Side chains at the interface of a nanobody and its target

The target is a 2'-5' RNA ligase family protein from a Planctomycetota bacterium.

Target sequence: MPFALELFFDPPCETRLRRVVQSLREAQLGGTVLIEDVKARFHITLAICDDADEAKMCDVVKELAYKTHSLPVILSSLGMFPSAESVLFLAPVVDQELLDVHREMYSRLSDFTTTPWKLYQPGRWVPHCTLALKLPRDGVQRALDHLMENTFPITGELVEIGVSEFDAGVVKRYVCSHALQ

Starting nanobody, numbered sequentially along the chain: EVQLVESGGGVVQPGGSLRLSCAASGFTFSEAPMYWYRQAAGIERELIASINEEGVTRYVDSVKGRFTISRDNSENTMYLQMNSLRAEDTGLYYCAKRRYEFAPHPMVLAGYYYWGQGTLVTVSS

In silico complex, binder last:
């Protein structure tokens, strides 16, 4: 069962993100799955692994949260991952502080897992906040039209780091979380 | 086309041993982490052992010390040596491989593993 190590937004930013997703829901894009429909919080994923020592993983997350200040975030662009199951997301401005938190988290994965997703290694990481999954190709254009009715950029802070356990793209539980400093 | 074919299941007494095999094709086996899952009746599949591309292994506590995962990259085959078998080890055993090793998208609702057909292990007295 895979685990995702995630950064979470402050509550006002989450409220703004929920409004953005609501505008997509009003577009009635058949077959599209919105991020909250899979029981996920809005997040930026730092790393994923396929198995872990949960106690050690949560100790590492706690240690990282203790030494990491909350991070300003600016969600400044729209993006997609094209595939048979296209993903629509907001991308943050990537600054050195965000890259440093990511590098630190990834460097600690070997404390609790031997199966990290190499997609998340430093130099390959594409930070993003997923809004919608499984978009049909013709649905992407309609989704963008609705998204542009919102005001961008969306600004806030990343204030919490946590771990989700997920299966088949649905969050099964949140394992642990800690506030950033 | 990715194919995973398990074999070596059967009926065995408590305390007995079995060796499972997973023959793999359709991908570069030596570059992929591989997994054993098991499924008892009425229960979700559970990960029991993993082996990464460097040969590093992990086990869940319930099998640690009794089961050994291994791989032969020259034969594109993964193994599970199961010793000191118990009744609670009864189930369908699957090998698995991740579908999206280098795709930029981390969450796919259609699943992210290829699965074999499974091989049945029955531990009964």
């Amino acid at each position: 069962m895979p685990f995702a190590l995630e950064l979470f937004f402050d509550p006002p930013c989450e409220t703004r993100l929920r409004r953005v997703v609501q505008s997509l829901r009003e577009a009635q894009l058949g077959g599209t799955v919105l991020i909250e429909d899979v029981k996920a919080r809005f997040h930026i994923t730092l790393a994923i692994c396929d198995d872990a020592d949960e106690a050690k993983m949560c100790d590492v997350v706690k240690e990282l949260a203790y030494k990491t200040h909350s991070l300003p975030v600016i969600l400044s662009s729209l993006g997609m991952f094209p595939s048979a199951e296209s993903v629509l997301f907001l991308a943050p401005v990537v600054d050195q502080e965000l890259l440093d938190v990511h590098r630190e988290m990834y460097s600690r994965l070997s404390d609790f897992t031997t199966t990290p997703w190499k997609l998340y290694q430093p130099g390959r990481w594409v930070p993003h906040c997923t809004l919608a999954l499984k978009l049909p190709r013709d649905g992407v254009q309609r989704a963008l039209d609705h998204l542009m009715e919102n005001t961008f950029p969306i600004t806030g802070e990343l204030v919490e780091i946590g771990v989700s356990e997920f299966d088949a793209g649905v969050v099964k539980r949140y394992v642990c979380s800690h506030a950033l400093q | 086309e990715v194919q995973l074919v398990e074999s070596g299941g059967g009926v065995v007494q408590p305390g007995g041993s079995l060796r499972l095999s997973c023959a793999a094709s359709g991908f570069t086996f030596s570059e992929a982490p591989m997994y054993w899952y098991r499924q008892a009746a009425g229960i979700e599949r559970e990960l029991i052992a993993s082996i990464n591309e460097e040969g590093v292994t992990r086990y869940v506590d319930s099998v640690k010390g009794r089961f050994t995962i291994s791989r032969d990259n020259s034969e594109n085959t993964m193994y599970l040596q199961m010793n000191s078998l118990r009744a609670e080890d009864t189930g369908l055993y699957y090998c698995a491989k991740r579908r999206y090793e280098f795709a930029p998208h981390p969450m796919v609702l259609a699943g992210y593993y290829y699965w074999g057909q499974g091989t049945l292990v029955t531990v009964s007295s």

All structures and binding effects here are predictions drawn from computer models, not measurements.

Binder Ser50, in CDR2, hydrogen bonds to target Asp51. What happens if we change serine 50 to tyrosine?

Prediction: The edit strongly destabilizes the modelled complex. No reliable pose emerges, perhaps because the ring cannot fit where a small hydroxyl did. The starting design remains the baseline, our best so far.

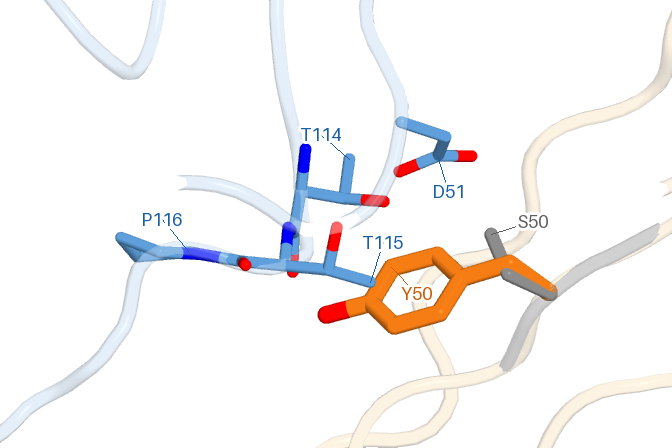
Serine 50 to tyrosine, overlaid on the earlier pose, with the old side chain gray, the new one orange, and target Asp51, Thr114, Thr115 and Pro116 blue. Here and below, any dashes link polar atoms that lie close in one sampled model; the discussion ignores those that don't recur across predictions.

Binder Val56 rests against target Thr114, while binder Leu109 grazes target Glu85. What follows from changing valine 56 to arginine and leucine 109 to glycine?

Prediction: The pair is expected to stabilize the complex, and both edits enter the baseline. Arg56 still meets target Thr114, and Gly109 skims target Lys134 and Ala168. Binder Asn52 gains packing against target Thr114, and binder His105 gains packing and a hydrogen bond with target Thr130. These adjustments may explain the gain, but neither edit can be credited alone.

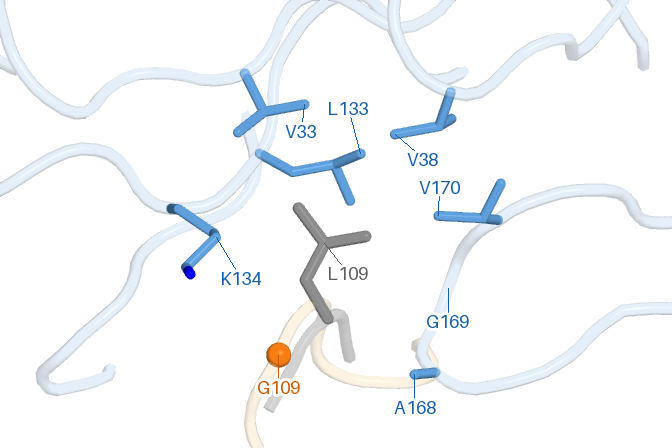
Leucine 109 to glycine, near target Leu133, Lys134 and Ala168.

In CDR3, binder Tyr113 lies against target Asp50 and hydrogen bonds to it. How does tyrosine 113 to alanine fare?

Prediction: The computed complex is destabilized, so the baseline keeps tyrosine. Ala113 makes no lasting target contact, probably because a methyl group cannot reach as far as the ring.

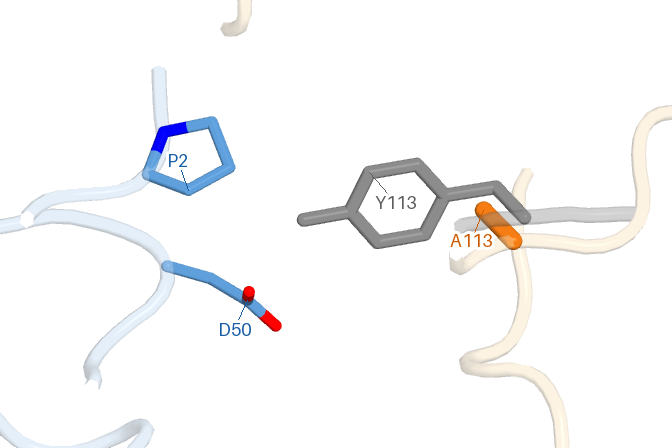
Tyrosine 113 to alanine, beside target Pro2 and Asp50.

Binder Phe102 only brushes target Leu119. What would you expect from phenylalanine 102 to asparagine?

Prediction: This edit is predicted to stabilize the complex and is carried forward. Asn102 makes only glancing contact with target Leu119 and Arg124, so contacts do not explain the gain. A polar amide may suit this peripheral spot better than a hydrophobic ring.

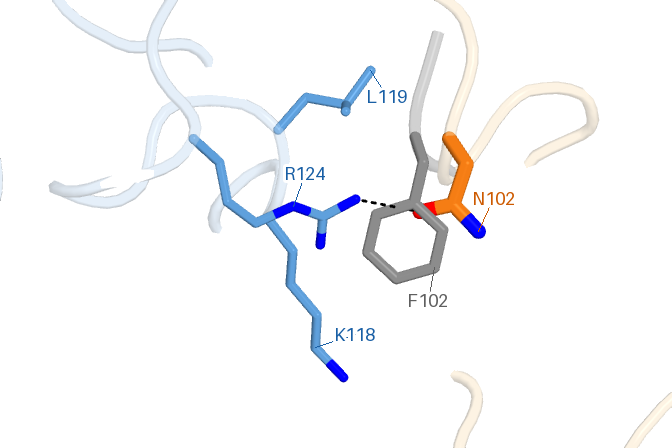
Phenylalanine 102 to asparagine, with target Lys118, Leu119 and Arg124.

Binder Arg58 forms a salt bridge with target Asp51, hydrogen bonds to the target backbone at Ala52, and lies along Ala52 and Asp53. What does arginine 58 to valine do?

Prediction: A large destabilization is computed, and the baseline stands. Val58 touches target Asp51 and Thr114 instead. The short side chain seems to give up the polar bonds without covering the same stretch of loop.

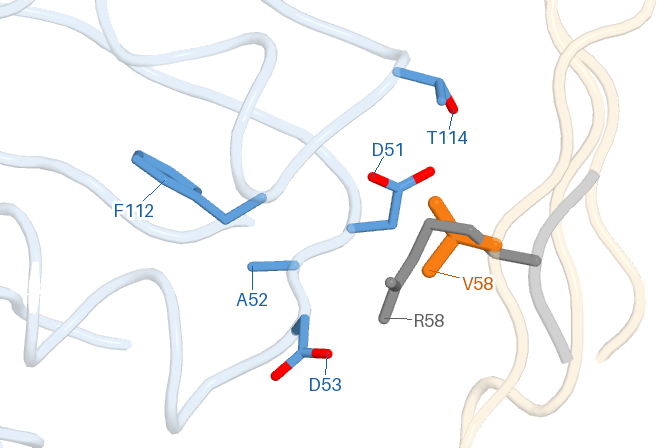
Arginine 58 to valine, with target Asp51, Ala52, Asp53 and Thr114.

Binder Arg58 thus still holds that loop, while binder His105 sits against target Phe81 and Val87. What if we change arginine 58 to phenylalanine and histidine 105 to tryptophan?

Prediction: Together they greatly stabilize the modelled complex, and this variant becomes the baseline. Phe58 covers target Asp51, Ala52 and Asp53 without a salt bridge, Trp105 meets target Phe81 and Val87, and binder Pro33 now reaches target Thr115. Plausibly the phenyl ring preserves coverage that valine lost, while the indole buries more hydrophobic surface, though their shares cannot be separated.

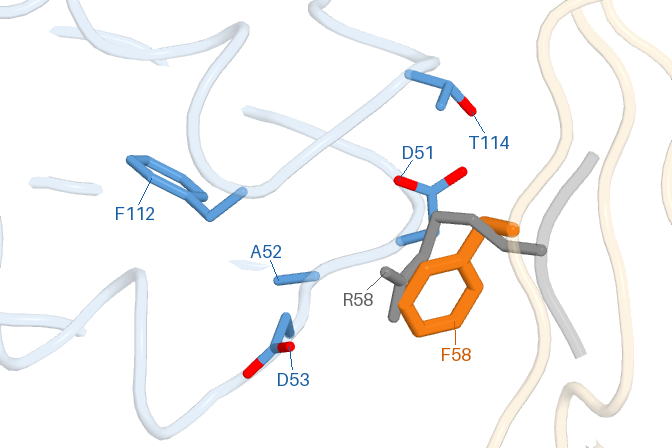
Arginine 58 to phenylalanine, with target Asp51, Ala52 and Asp53.

Binder Tyr35 and Tyr113 both hydrogen bond to target Asp50, and they also touch target Thr115 and Pro2, respectively. What comes of tyrosine 35 to proline with tyrosine 113 to valine?

Prediction: The complex is expected to be much less stable, so neither edit is kept. Both positions lose steady contact, the pose shifts, and binder Tyr37 loses its hydrogen bond to the backbone of target Met1. Removing both rings from around Asp50 is a likely cause, and proline may also distort the binder's backbone.

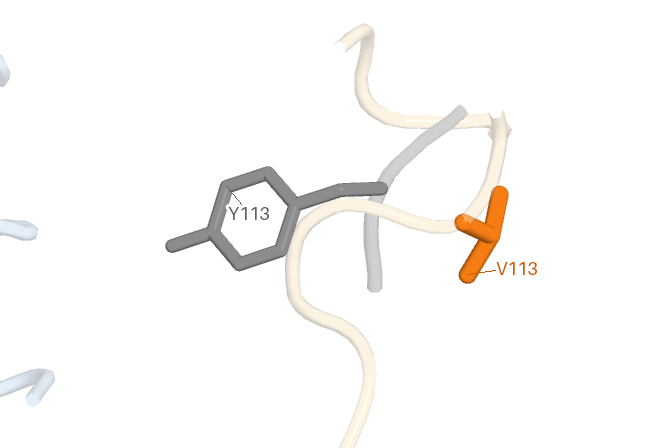
Tyrosine 113 to valine, with the old binder overlaid on the new pose and no target residue near enough to draw.

Binder Tyr112 contacts target Trp117 and Phe166 through Gly169, hydrogen bonding to the Gly169 backbone, and binder Tyr113 holds target Pro2 and Asp50. How about tyrosine 112 to valine with tyrosine 113 to phenylalanine?

Prediction: Computed stability is about unchanged, and the baseline stays. Val112 touches target Pro2 and Trp117, and Phe113 still lies against target Pro2 and Asp50. Both hydrogen bonds are gone, suggesting that the ring at 113 matters more than its hydroxyl.

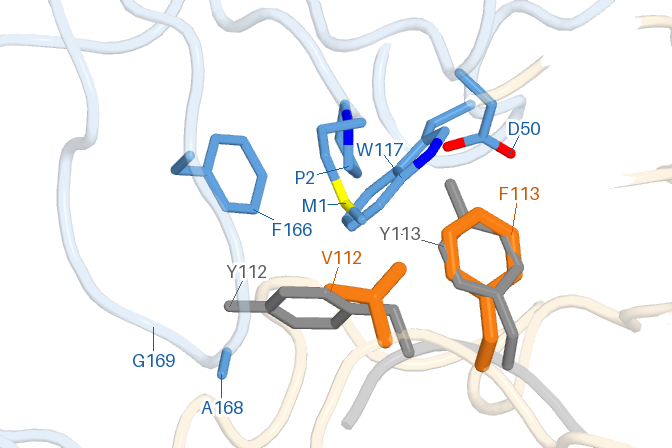
Tyrosine 112 to valine and tyrosine 113 to phenylalanine, among target Pro2, Asp50, Trp117 and Phe166.

In CDR1, binder Pro33 and Tyr35 both touch target Thr115, and Tyr35 bonds to target Asp50. Where do proline 33 to glutamate and tyrosine 35 to histidine lead?

Prediction: They are predicted to destabilize the complex severely and are dropped. The model finds no dependable pose. Glutamate may be repelled by target Asp50 and Asp51, and histidine may be too short to replace tyrosine.

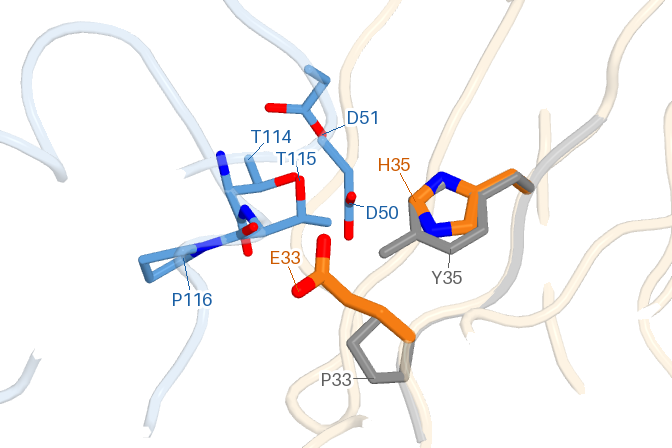
Proline 33 to glutamate and tyrosine 35 to histidine, overlaid on the earlier pose near target Asp50, Asp51 and Thr115.

Binder Arg56 leans on target Thr114, and binder Tyr112 spans target Trp117 and Phe166 through Gly169. What about arginine 56 to tyrosine with tyrosine 112 to leucine?

Prediction: This pair destabilizes the modelled complex and is not kept. Tyr56 retains target Thr114, while Leu112 touches only target Phe166. Losing target Trp117, which valine at 112 retained, could be the cost, although the edit at 56 may contribute.

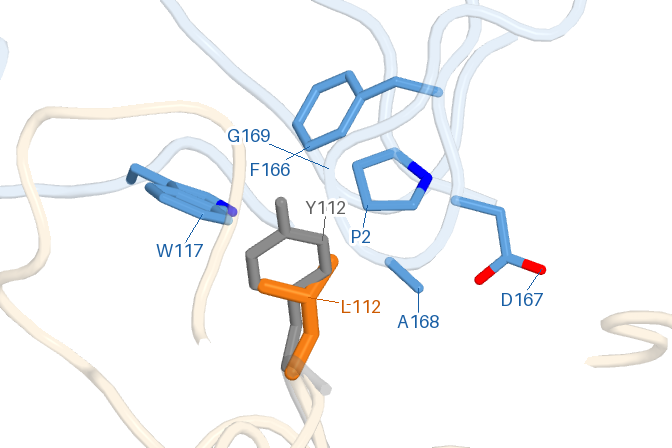
Tyrosine 112 to leucine, near target Trp117, Phe166 and Gly169.

Binder Arg98 forms a salt bridge with target Asp50 and presses against target Trp117, while binder Tyr100 grazes target Leu119. What results from arginine 98 to alanine with tyrosine 100 to arginine?

Prediction: Destabilization is expected, leaving the baseline in place. Ala98 loses steady contact, and Arg100 takes over both the salt bridge and the Trp117 packing. The same partners are apparently engaged less well from the new position.

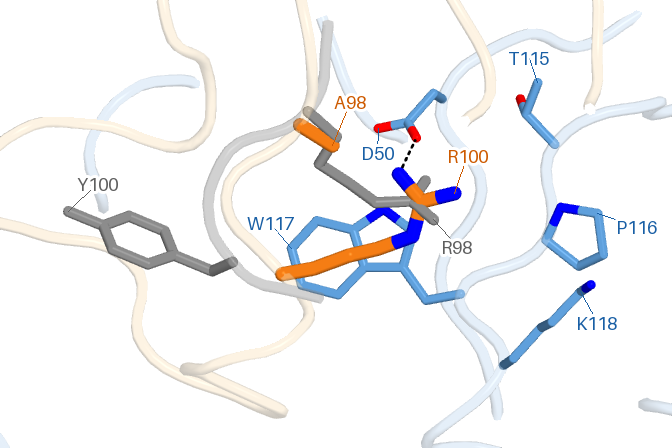
Arginine 98 to alanine and tyrosine 100 to arginine, with target Asp50 and Trp117.

Binder Glu53 makes a salt bridge with target Lys118. What is the effect of glutamate 53 to aspartate?

Prediction: The modelled complex is about as stable as before, and the baseline keeps glutamate. Asp53 loses the bridge, while binder Trp105 gains contact with target Pro82, and binder Pro106 with target Phe81 and His128. The bridge may be worth little, or these gains may offset it.

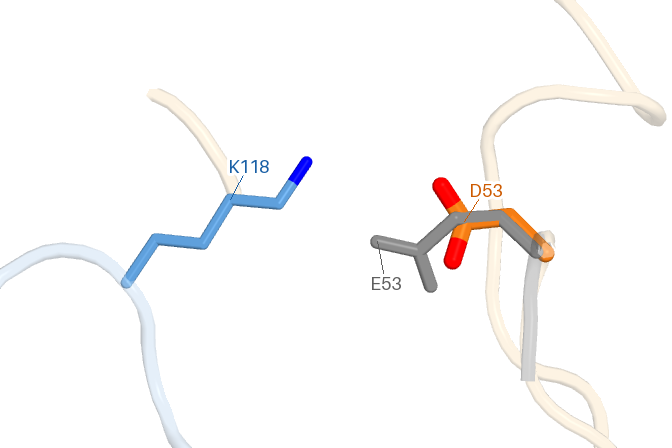
Glutamate 53 to aspartate, beside target Lys118.

Binder Tyr100 has only a light contact with target Leu119. How does tyrosine 100 to glutamine compare?

Prediction: Essentially no change in stability is computed, and the edit is not adopted. Gln100 has no persistent contact, though binder Glu101 and Pro104 now reach target Leu119 and Val126, respectively. The ring at 100 seems dispensable.

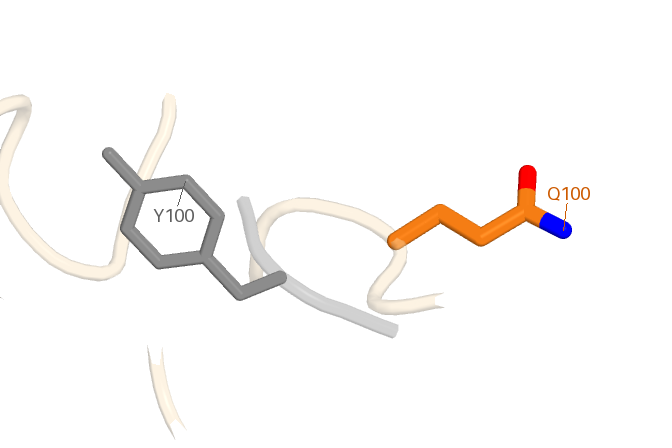
Tyrosine 100 to glutamine, with no target residue near enough to draw.

Return to binder Arg98, set against target Asp50 and Trp117. What happens with arginine 98 to tryptophan?

Prediction: The edit is predicted to destabilize the complex greatly, so arginine stays. No trustworthy pose is found. A bulky, neutral indole cannot form the salt bridge and may crowd the site.

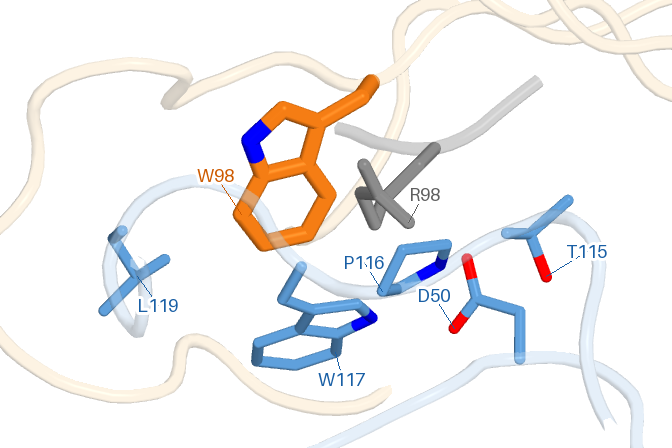
Arginine 98 to tryptophan, near target Asp50, Pro116 and Trp117.

Binder Asn52 hydrogen bonds to the backbone of target Thr114, and binder Trp105 rests on target Phe81 and Val87. What do asparagine 52 to serine and tryptophan 105 to serine bring?

Prediction: The computed complex is sharply destabilized, and the baseline holds. Ser52 scarcely reaches target Thr114, and Ser105 only skims target His128 and Leu133. The lost hydrogen bond, the lost hydrophobic packing, or both could be responsible.

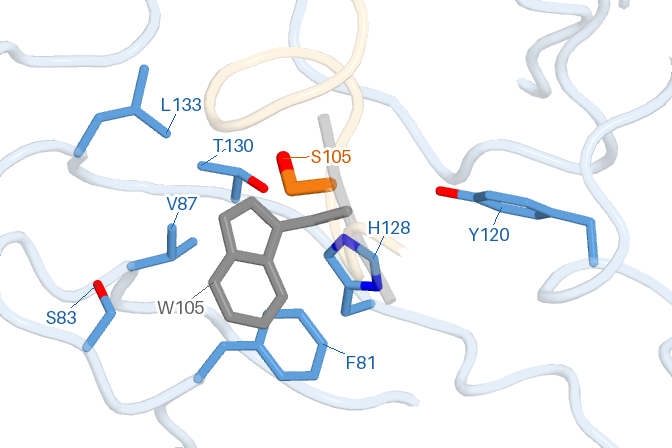
Tryptophan 105 to serine, among target Phe81, Val87, His128 and Leu133.

Binder Val108 touches target Lys134. What would valine 108 to phenylalanine do?

Prediction: Expected stability stays about level, and the baseline retains valine. Phe108 keeps that contact and adds target Ala168 and Gly169, so extra contact with this loop appears to bring little.

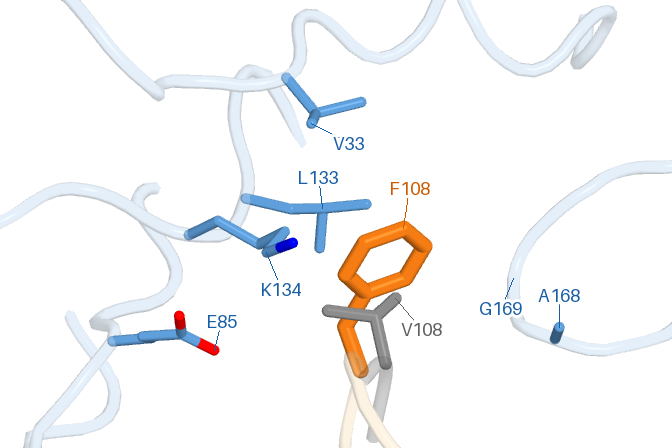
Valine 108 to phenylalanine, with target Lys134, Ala168 and Gly169.

Binder Arg98 engages target Asp50 and Trp117, and binder Gly109 just brushes target Lys134. How do arginine 98 to phenylalanine and glycine 109 to tryptophan fare?

Prediction: They strongly destabilize the modelled complex, and neither is kept. Phe98 retains target Trp117 but loses Asp50, while Trp109 settles against target Lys134. The missing salt bridge is a likely cause, although bulk at 109 may also strain CDR3.

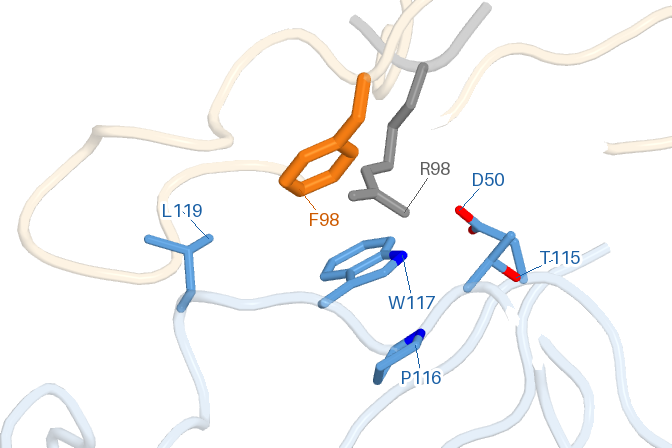
Arginine 98 to phenylalanine, near target Asp50 and Trp117.

The best design overall carries valine 56 to arginine, arginine 58 to phenylalanine, phenylalanine 102 to asparagine, histidine 105 to tryptophan and leucine 109 to glycine. It is predicted to form a far more stable complex than the starting nanobody.

Final sequence: EVQLVESGGGVVQPGGSLRLSCAASGFTFSEAPMYWYRQAAGIERELIASINEEGRTFYVDSVKGRFTISRDNSENTMYLQMNSLRAEDTGLYYCAKRRYENAPWPMVGAGYYYWGQGTLVTVSS

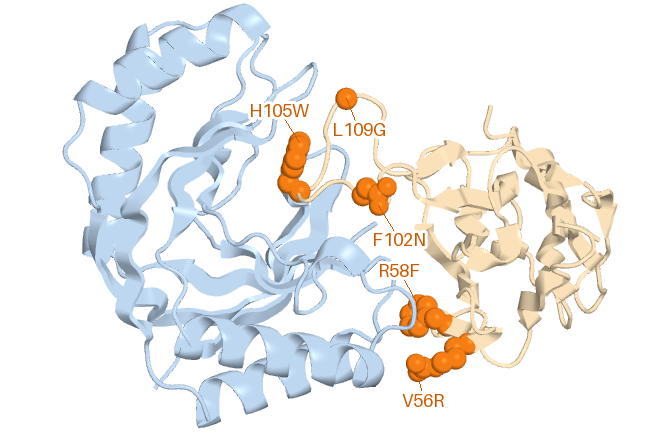
The whole final complex, with the target pale blue, the binder pale orange, and side chains that differ from the start as orange spheres.

So what does this target want from a binder? The predictions favor surrounding target Asp50 with binder Arg98, Tyr35 and an aromatic ring at 113. They also favor phenylalanine at binder position 58, along target Asp51 to Asp53, together with tryptophan at 105, against target Phe81 and Val87. Compact hydrogen bonders, binder Ser50 and Asn52, appear to suit target Asp51 and Thr114, and a polar residue is preferred to phenylalanine at binder position 102. The evidence for positions 35, 52 and 105 comes only from paired edits.

Binder positions 53, 100 and 108 each tolerate the single edit tried, and 112 may accept a smaller residue that still reaches target Trp117. The predictions argue against bulk at 50, short side chains at 58 or 113, and replacing or relocating the arginine at 98.